Mutating an antibody Fv against a Pseudomonadota serine/threonine protein kinase

The starting design was an antibody Fv modelled against a helix and the neighbouring strand and loops of a serine/threonine protein kinase from Pseudomonadota. All structures and outcomes here came from computation, and none was measured in an experiment.

Target, possibly a single domain of the protein: MSDSPIYIVDLDVTLEDAPAFANSGMRWMEAMCIAIPSPGAEVAFSPVSHAPGPGIARWAKWVTEQSSNGIGAIVGRRVYNAGPQTVEVLGCPCCSAEHDADSLPWQEMISAWYSGEPGALECPSCRQWEGINQWRFLPLAWGLGNLAFGFDGLGIDDALAVALGKVLGHRMVVVFDKF

Starting design: VH: QVQLVQSGAEVKKPGSSVKVSCKASGYTFTFHLIHWVRQAPGQGLEWIGYIYPGSGRTEYNQKFKDKATITADESTNTAYMELSSLRSEDTAVYYCARLDLFGSYWGQGTLVTVSS VL: DIQMTQSPSTLSASVGDRVTITCSASSSVEYLHWYQQKPGKAPKLLIYTASNLQSGVPARFSGSGSGTEFTLTISSLQPDDFATYYCHQDDGGRQTFGQGTKVEVK

The predicted pose of the binder on its target:
Amino acid sequence: MSDSPIYIVDLDVTLEDAPAFANSGMRWMEAMCIAIPSPGAEVAFSPVSHAPGPGIARWAKWVTEQSSNGIGAIVGRRVYNAGPQTVEVLGCPCCSAEHDADSLPWQEMISAWYSGEPGALECPSCRQWEGINQWRFLPLAWGLGNLAFGFDGLGIDDALAVALGKVLGHRMVVVFDKF
Amino acid sequence: QVQLVQSGAEVKKPGSSVKVSCKASGYTFTFHLIHWVRQAPGQGLEWIGYIYPGSGRTEYNQKFKDKATITADESTNTAYMELSSLRSEDTAVYYCARLDLFGSYWGQGTLVTVSS
Amino acid sequence: DIQMTQSPSTLSASVGDRVTITCSASSSVEYLHWYQQKPGKAPKLLIYTASNLQSGVPARFSGSGSGTEFTLTISSLQPDDFATYYCHQDDGGRQTFGQGTKVEVK
Repeated sequence: MSDSPIYIVDLDVTLEDAPAFANSGMRWMEAMCIAIPSPGAEVAFSPVSHAPGPGIARWAKWVTEQSSNGIGAIVGRRVYNAGPQTVEVLGCPCCSAEHDADSLPWQEMISAWYSGEPGALECPSCRQWEGINQWRFLPLAWGLGNLAFGFDGLGIDDALAVALGKVLGHRMVVVFDKF
Repeated sequence: QVQLVQSGAEVKKPGSSVKVSCKASGYTFTFHLIHWVRQAPGQGLEWIGYIYPGSGRTEYNQKFKDKATITADESTNTAYMELSSLRSEDTAVYYCARLDLFGSYWGQGTLVTVSS
Repeated sequence: DIQMTQSPSTLSASVGDRVTITCSASSSVEYLHWYQQKPGKAPKLLIYTASNLQSGVPARFSGSGSGTEFTLTISSLQPDDFATYYCHQDDGGRQTFGQGTKVEVK
């Protein structure tokens, strides 16, 4: 069993609005019986603030021993990734063209993004400028966001990210943590 | 190849000001933060602040907010740090640097000596 | 702002020794880095994001830790390694350095 957390990263929320949307996402998961407040739940915005509820069965491919599992929201500007050496290709969010990552200054744009800038990167094919957090990272997804929902010990289905995205009105990406 | 080249050493009297320059080359100047870091003789590294030349946005360590002013000139790819109301405790080597999440690049340092 | 405390402040060691330096943060840190500095020179990045070895840095250097506790290890000290070492964190562009650890010849 892998115990690496899976993150659903909100690509659209601002840092200022992130606590409110964190609350909305967690309340929705409670209403769907996906997440249950655990003892010590007063530690908000933690990957262990909740335990999986009975509704998790519809949204997870596998679940480890319940005492080791956790669900929570993480508020704060953060780069979710499997390590920079795993990025081979960048996909433009506008035209879907794929580019060799070594041909673009993507690491520099992530650093600018982390400091509060858009980290805009120009697509060589369509010439549009888009913030680095909007680009697709291949073969393993990265997420750059101010809010994520963490799932420890739970093999969540992509459908959960789609559902949370609809609830919050935001684009979501599923990211596996570093191994 | 990324380079940050700083202006030369300065000797200043208390109460005066100094402006240190940092000329960047080898990358797109407006895409990266430039940080300023000081190191007093025999002491550790202290972060002063940064500028993002693409927008002009700055952030400062609270300790230096009334001491340092960081600016940038896109036309010359040069960042500046001005220190005002100099005192003897401002004697230090001042570095400009790119402090990216996955790498760093440092200027050679500028010694500012404040003595009467 | 996040406070960074290194231990020890000074360390005497001989060539071949295993050297361990620790860094404690006042709150959780995601982007912790280790630097080496020799007298009269700018700092040199060794380790980024806790455990990733920078290109060109010898394999005897390693980093570990997460959250608030981090460690730099030199597995077998070499003559070139007598220097001062700093931990450093980046919090949304705001930087904090530890006070430094001087590794000097015994």

Binder residues are marked HC (heavy chain) or LC (light chain), and unmarked residues belong to the target. Numbering is sequential along each chain.

Along the target helix, HC F31 lay against M109, HC H32 against E108, HC L33 against S115 and HC D100 against S111. The HC L101 backbone hydrogen-bonded to S111, while HC F102 nestled among Q107, I110 and W142. In CDR-H2, HC Y52, HC S55 and HC R57 converged on E117. Target Y114 was surrounded by HC L101, LC Y31, LC D90 and LC G92, and LC E30 formed a salt bridge with R78 on the strand. Each candidate was built from and compared with the baseline, the best design up to that point.

1. HC L33K ranked far worse than the starting design. The leucine had rested against S115, and with lysine the complex could not be modelled reliably. A likely reason was the cost of putting a charge where a nonpolar side chain had covered the helix.

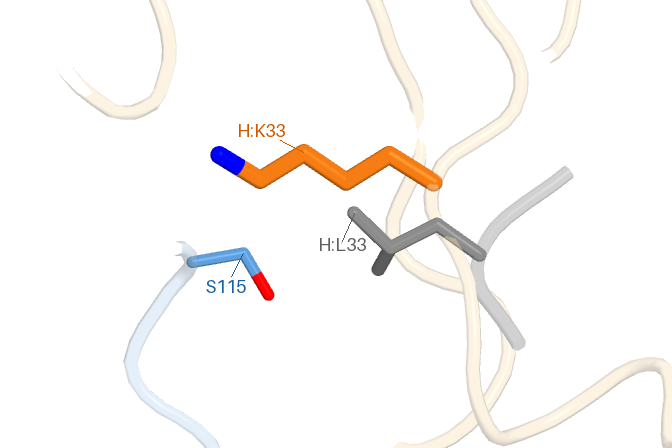
HC L33K beside target S115, with the old side chain in gray, the new one in orange and target residues in blue. Dashes in these pictures mark polar contacts in a single prediction; the description keeps to bonds found in a majority of the models.

2. HC Y52N left predicted binding essentially unchanged. Tyrosine had lain across A112 and E117, whereas asparagine hydrogen-bonded to the S115 backbone in a shifted pose. HC H32 gained contact with S111 and A112, and HC L101 with V79. However, E117 lost its hydrogen bond to HC S55 and its salt bridge to HC R57, and S111 lost its bond to the HC L101 backbone. Gains and losses apparently cancelled, and the tyrosine was kept.

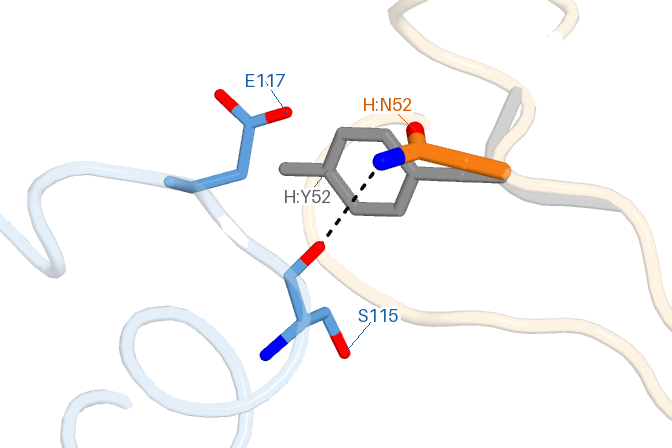
HC Y52N near target S115 and E117, with the old binder laid onto the new pose.

3. HC Y52V/F102W was predicted to bind far worse. It replaced the ring that met A112 and E117 and enlarged the one that met Q107, I110 and W142. No dependable pose emerged. Valine may have been too short or tryptophan too bulky, but the two effects could not be separated.

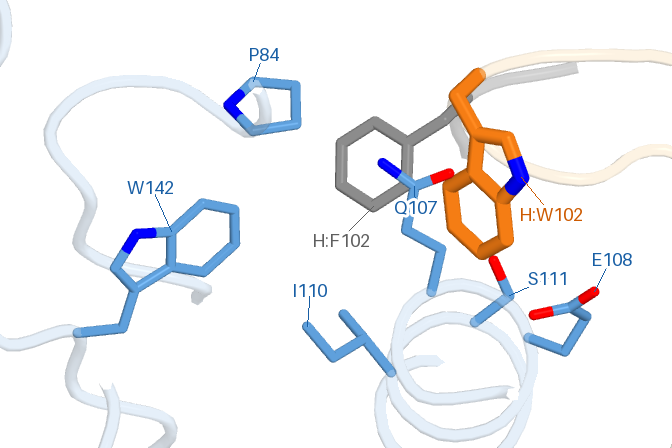
HC F102W laid onto the earlier pose, among target P84, Q107, I110 and W142.

4. With HC R57T, predicted affinity decreased sharply. Arginine had both hydrogen-bonded to the S115 backbone and formed a salt bridge with E117, and without it the binder's placement was uncertain. Threonine, short and neutral, presumably could do neither job.

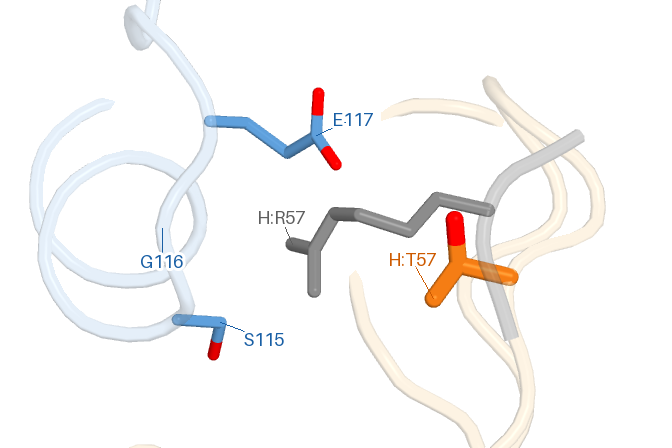
HC R57T beside target S115, G116 and E117.

5. HC H32Y/D100Y was expected to be a much weaker binder. The original residues had sat against E108 and S111, respectively, and the candidate gave no trustworthy complex. Two large rings may have crowded the helix, although either mutation alone could have been responsible.

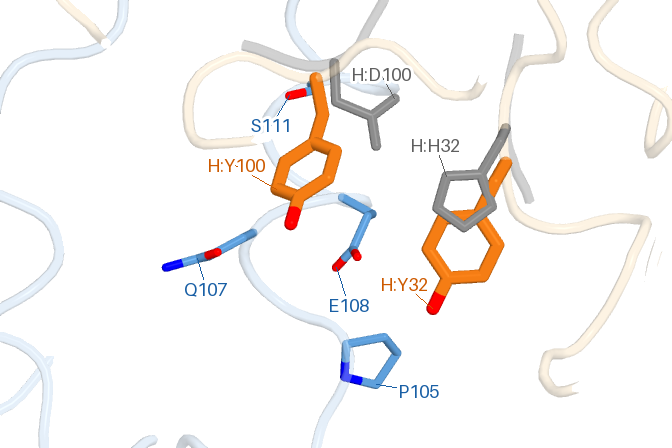
HC H32Y/D100Y with target P105, Q107, E108 and S111.

6. HC S55N greatly reduced predicted binding. The serine had hydrogen-bonded to E117. Asparagine can also donate a hydrogen bond, so its greater size or different geometry may have been the difficulty, but there was no reliable pose in which to check this.

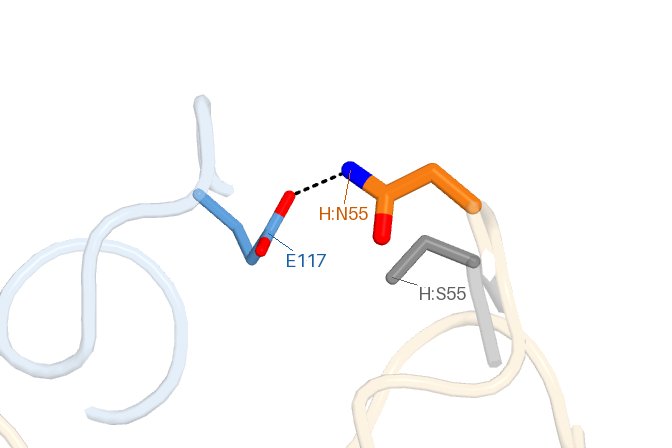
HC S55N next to target E117.

7. HC L101W/LC Y31I ranked far worse. Both original side chains had flanked Y114, and LC Y31 had also hydrogen-bonded to the V79 backbone. The candidate could not be placed with confidence. Isoleucine lacks the tyrosine hydroxyl and tryptophan needs more room than leucine, so either could have disrupted the site.

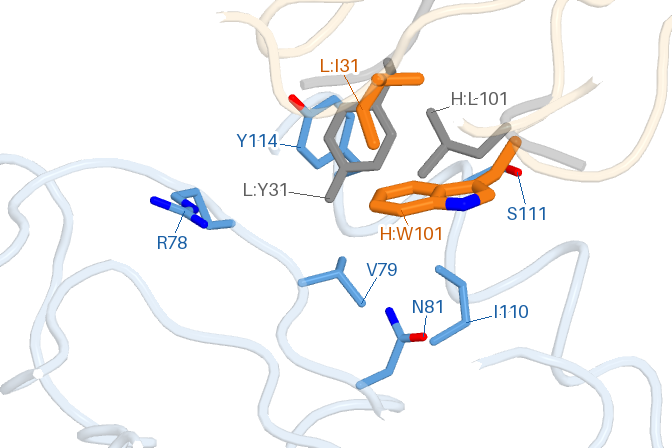
HC L101W/LC Y31I with target R78, V79, S111 and Y114.

8. HC F102K was predicted to bind much worse. Phenylalanine had fitted against Q107, I110 and W142, and lysine yielded no convincing pose. This largely nonpolar patch probably suited a flat ring better than a flexible, charged chain.

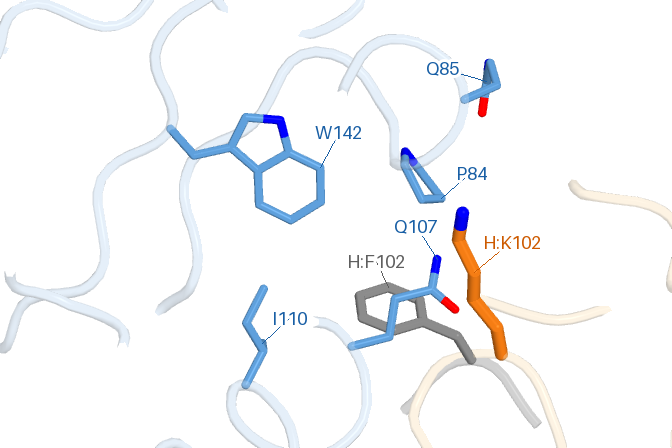
HC F102K laid onto the earlier pose, near target P84, Q107, I110 and W142.

9. HC L101A caused a large decrease in predicted affinity. Leucine had contacted Y114 and bonded to S111 through its backbone, whereas the alanine complex was poorly defined. Since alanine retains the same backbone groups, the loss of nonpolar bulk seemed the likelier cause. The starting design remained the baseline.

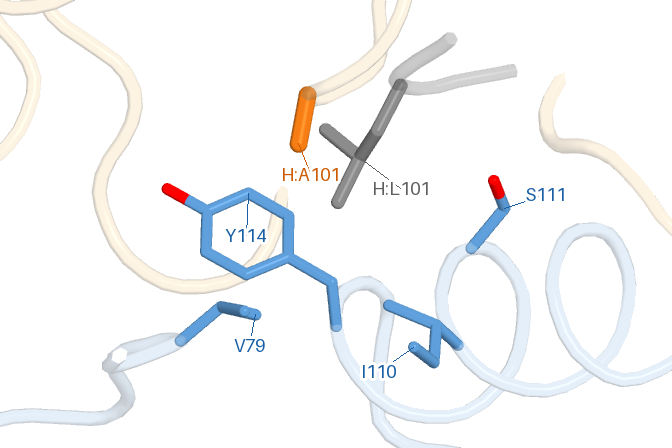
HC L101A among target V79, I110, S111 and Y114.

10. LC E30D/G92I improved predicted binding and became the baseline. LC I92 kept the backbone hydrogen bond to Y114 and added packing against R77, Y114 and S115. The shorter LC D30 lost the R78 salt bridge and only grazed R77 and R78. HC Y52 also lost contact with A112, and HC S55 its bond to E117. The new isoleucine surface plausibly outweighed these losses, though neither mutation was tested alone.

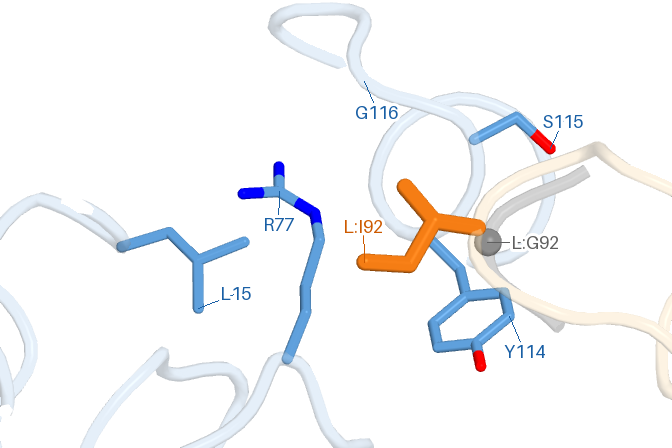
LC G92I with target L15, R77, Y114, S115 and G116.

11. LC D90Y/D91F ranked far worse than the new baseline. LC Y90 still lay against Y114 but lacked the aspartate's backbone hydrogen bond to it. LC position 91 hardly reached Y114 before or after, and HC F31 lost a contact with W129 that the baseline had. The rings seemed to add bulk without useful packing.

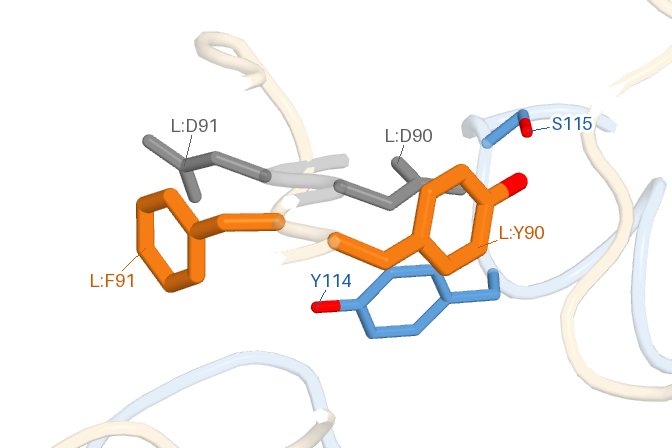
LC D90Y/D91F beside target Y114 and S115.

12. HC L101E was expected to be a weaker binder. Leucine's packing against S111 and Y114 and its backbone bond to S111 gave way to glancing contact with V79 and S111. LC D90 also stopped packing against Y114. HC F31 traded W129 for P105 and E108, and HC Y52 regained A112, evidently without compensating. As with alanine, the result suggested a need for a sizeable nonpolar side chain.

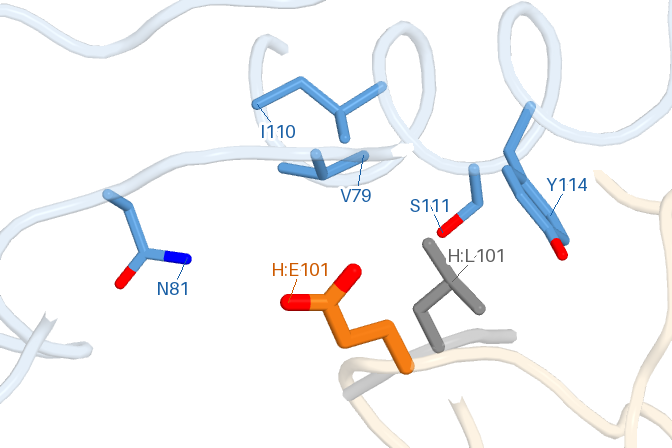
HC L101E among target V79, N81, I110, S111 and Y114.

13. LC D90Y alone reduced predicted binding. Tyrosine contacted Y114 and gained a hydrogen bond to S115, but the backbone bonds to Y114 from LC positions 90 and 92 both disappeared. HC L101 also moved its contact from Y114 to V79. The ring probably disturbed the arrangement around Y114. The larger drop in candidate 11 implied that LC D91F had done further harm there.

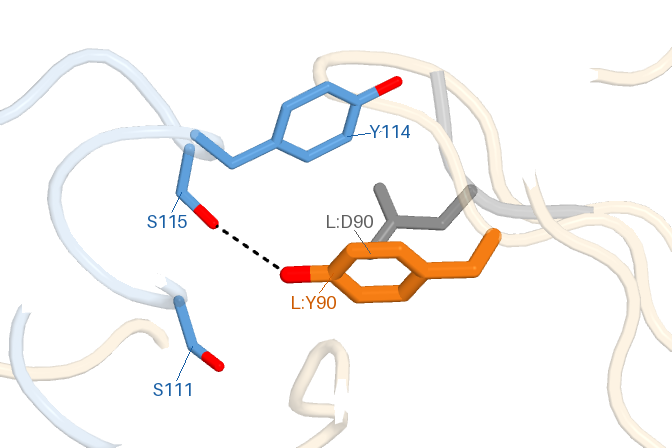
LC D90Y with target S111, Y114 and S115.

14. With HC D100T, predicted affinity increased, and the mutation was carried forward. Threonine lay against S111 as aspartate had, so the visible changes were elsewhere. HC Y52 recovered A112, HC S55 recovered its bond to E117, HC F31 exchanged W129 for P105, and HC L101 ceased packing against S111. Removing a negative charge near a helix bearing E108 may have helped, but the local contact did not explain the gain.

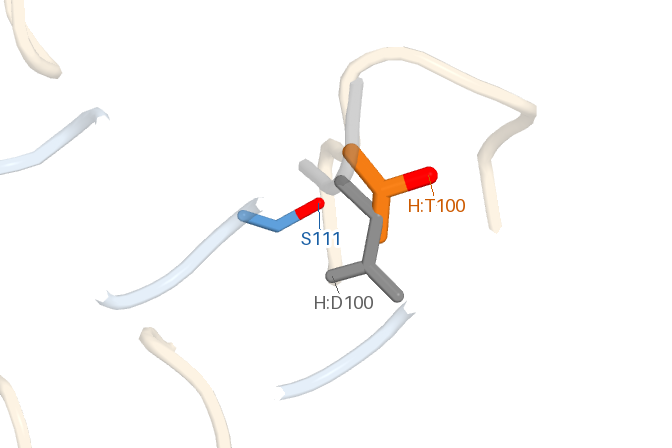
HC D100T next to target S111.

15. HC Y52K was predicted to bind far worse. The tyrosine had covered A112 and E117, and no credible pose was found with lysine, despite the nearby acid. Given that asparagine had been tolerated earlier, loss of the ring seemed an incomplete explanation. A second positive charge near HC R57 may have been unfavorable.

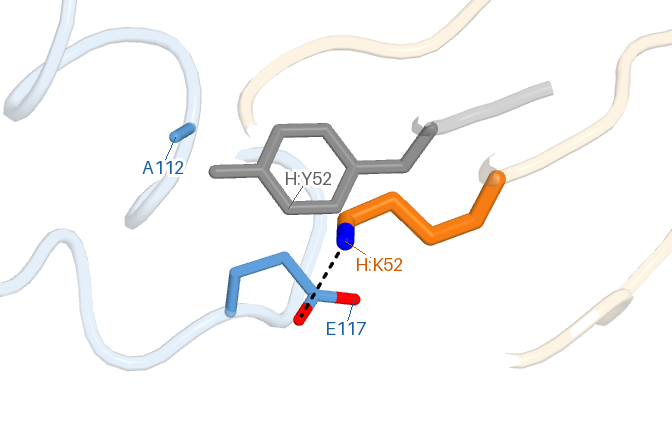
HC Y52K beside target A112 and E117.

16. HC H32N ranked better and entered the baseline. Histidine had simply rested against E108, while asparagine kept that contact and added a hydrogen bond. E108 also gained packing from HC F31 and a salt bridge from HC R98, and LC D30 formed a salt bridge with R78. The compact amide probably allowed several partners to gather around the glutamate.

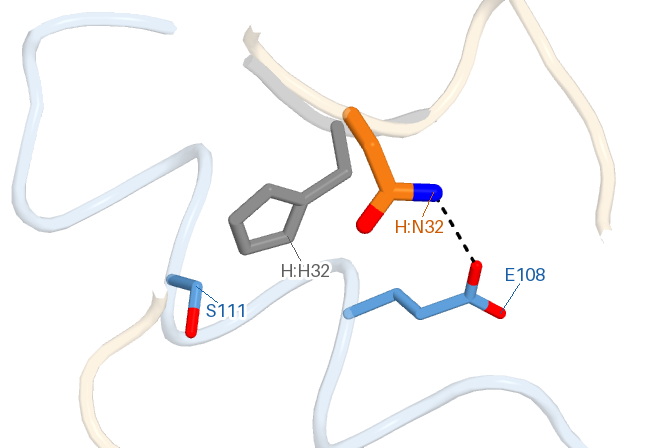
HC H32N with target E108 and S111.

17. LC D90M decreased predicted affinity. Aspartate had provided both packing and a backbone hydrogen bond to Y114, whereas methionine only brushed it. HC R57 gained a hydrogen bond to S115, but the salt bridge between LC D30 and R78 was lost. As with tyrosine, a larger side chain appeared to keep the loop backbone from engaging Y114.

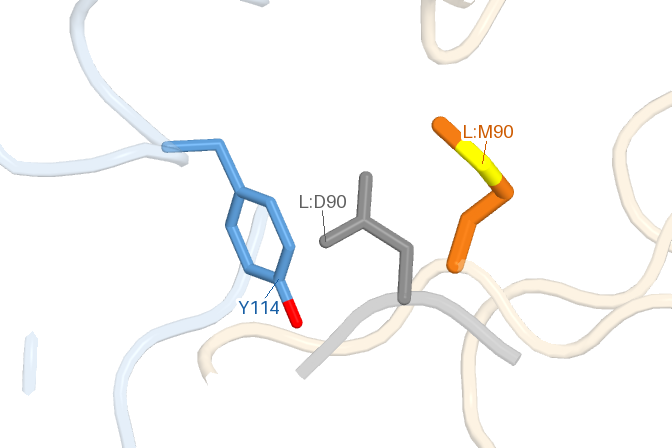
LC D90M next to target Y114.

The best design was candidate 16, which carried HC H32N/D100T and LC E30D/G92I. It ranked far better than the starting design, and its interface was predicted with confidence.

Final design: VH: QVQLVQSGAEVKKPGSSVKVSCKASGYTFTFNLIHWVRQAPGQGLEWIGYIYPGSGRTEYNQKFKDKATITADESTNTAYMELSSLRSEDTAVYYCARLTLFGSYWGQGTLVTVSS VL: DIQMTQSPSTLSASVGDRVTITCSASSSVDYLHWYQQKPGKAPKLLIYTASNLQSGVPARFSGSGSGTEFTLTISSLQPDDFATYYCHQDDIGRQTFGQGTKVEVK

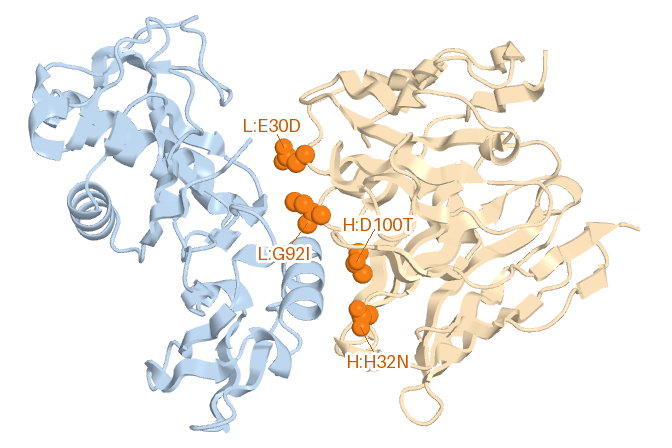
The whole final complex, with the target in pale blue, the binder in pale orange and the side chains that differ from the start as orange spheres.

Overall, the predictions favored a binder that enclosed Y114 and supplied polar partners to E108 and E117. Around Y114, they favored a medium-sized nonpolar side chain at HC L101, the ring of LC Y31 with its bond to the V79 backbone, and backbone hydrogen bonds from LC D90 and LC I92. The isoleucine added packing, although its benefit was seen only together with LC D30, the eventual partner of R78. Nonpolar contact also suited HC L33 against S115 and HC F102 against P84, Q107, I110 and W142.

At E117, the preferred partners were the small hydroxyl of HC S55 and the long, positive side chain of HC R57, with tyrosine or asparagine acceptable at HC position 52. At E108, they were the amide of HC N32 and the charge of HC R98, with threonine preferred to aspartate at HC position 100. The predictions argued against lysine at HC positions 33, 52 and 102, alanine or glutamate at HC position 101, disturbing HC S55 or HC R57, and bulkier replacements for the aspartates in CDR-L3.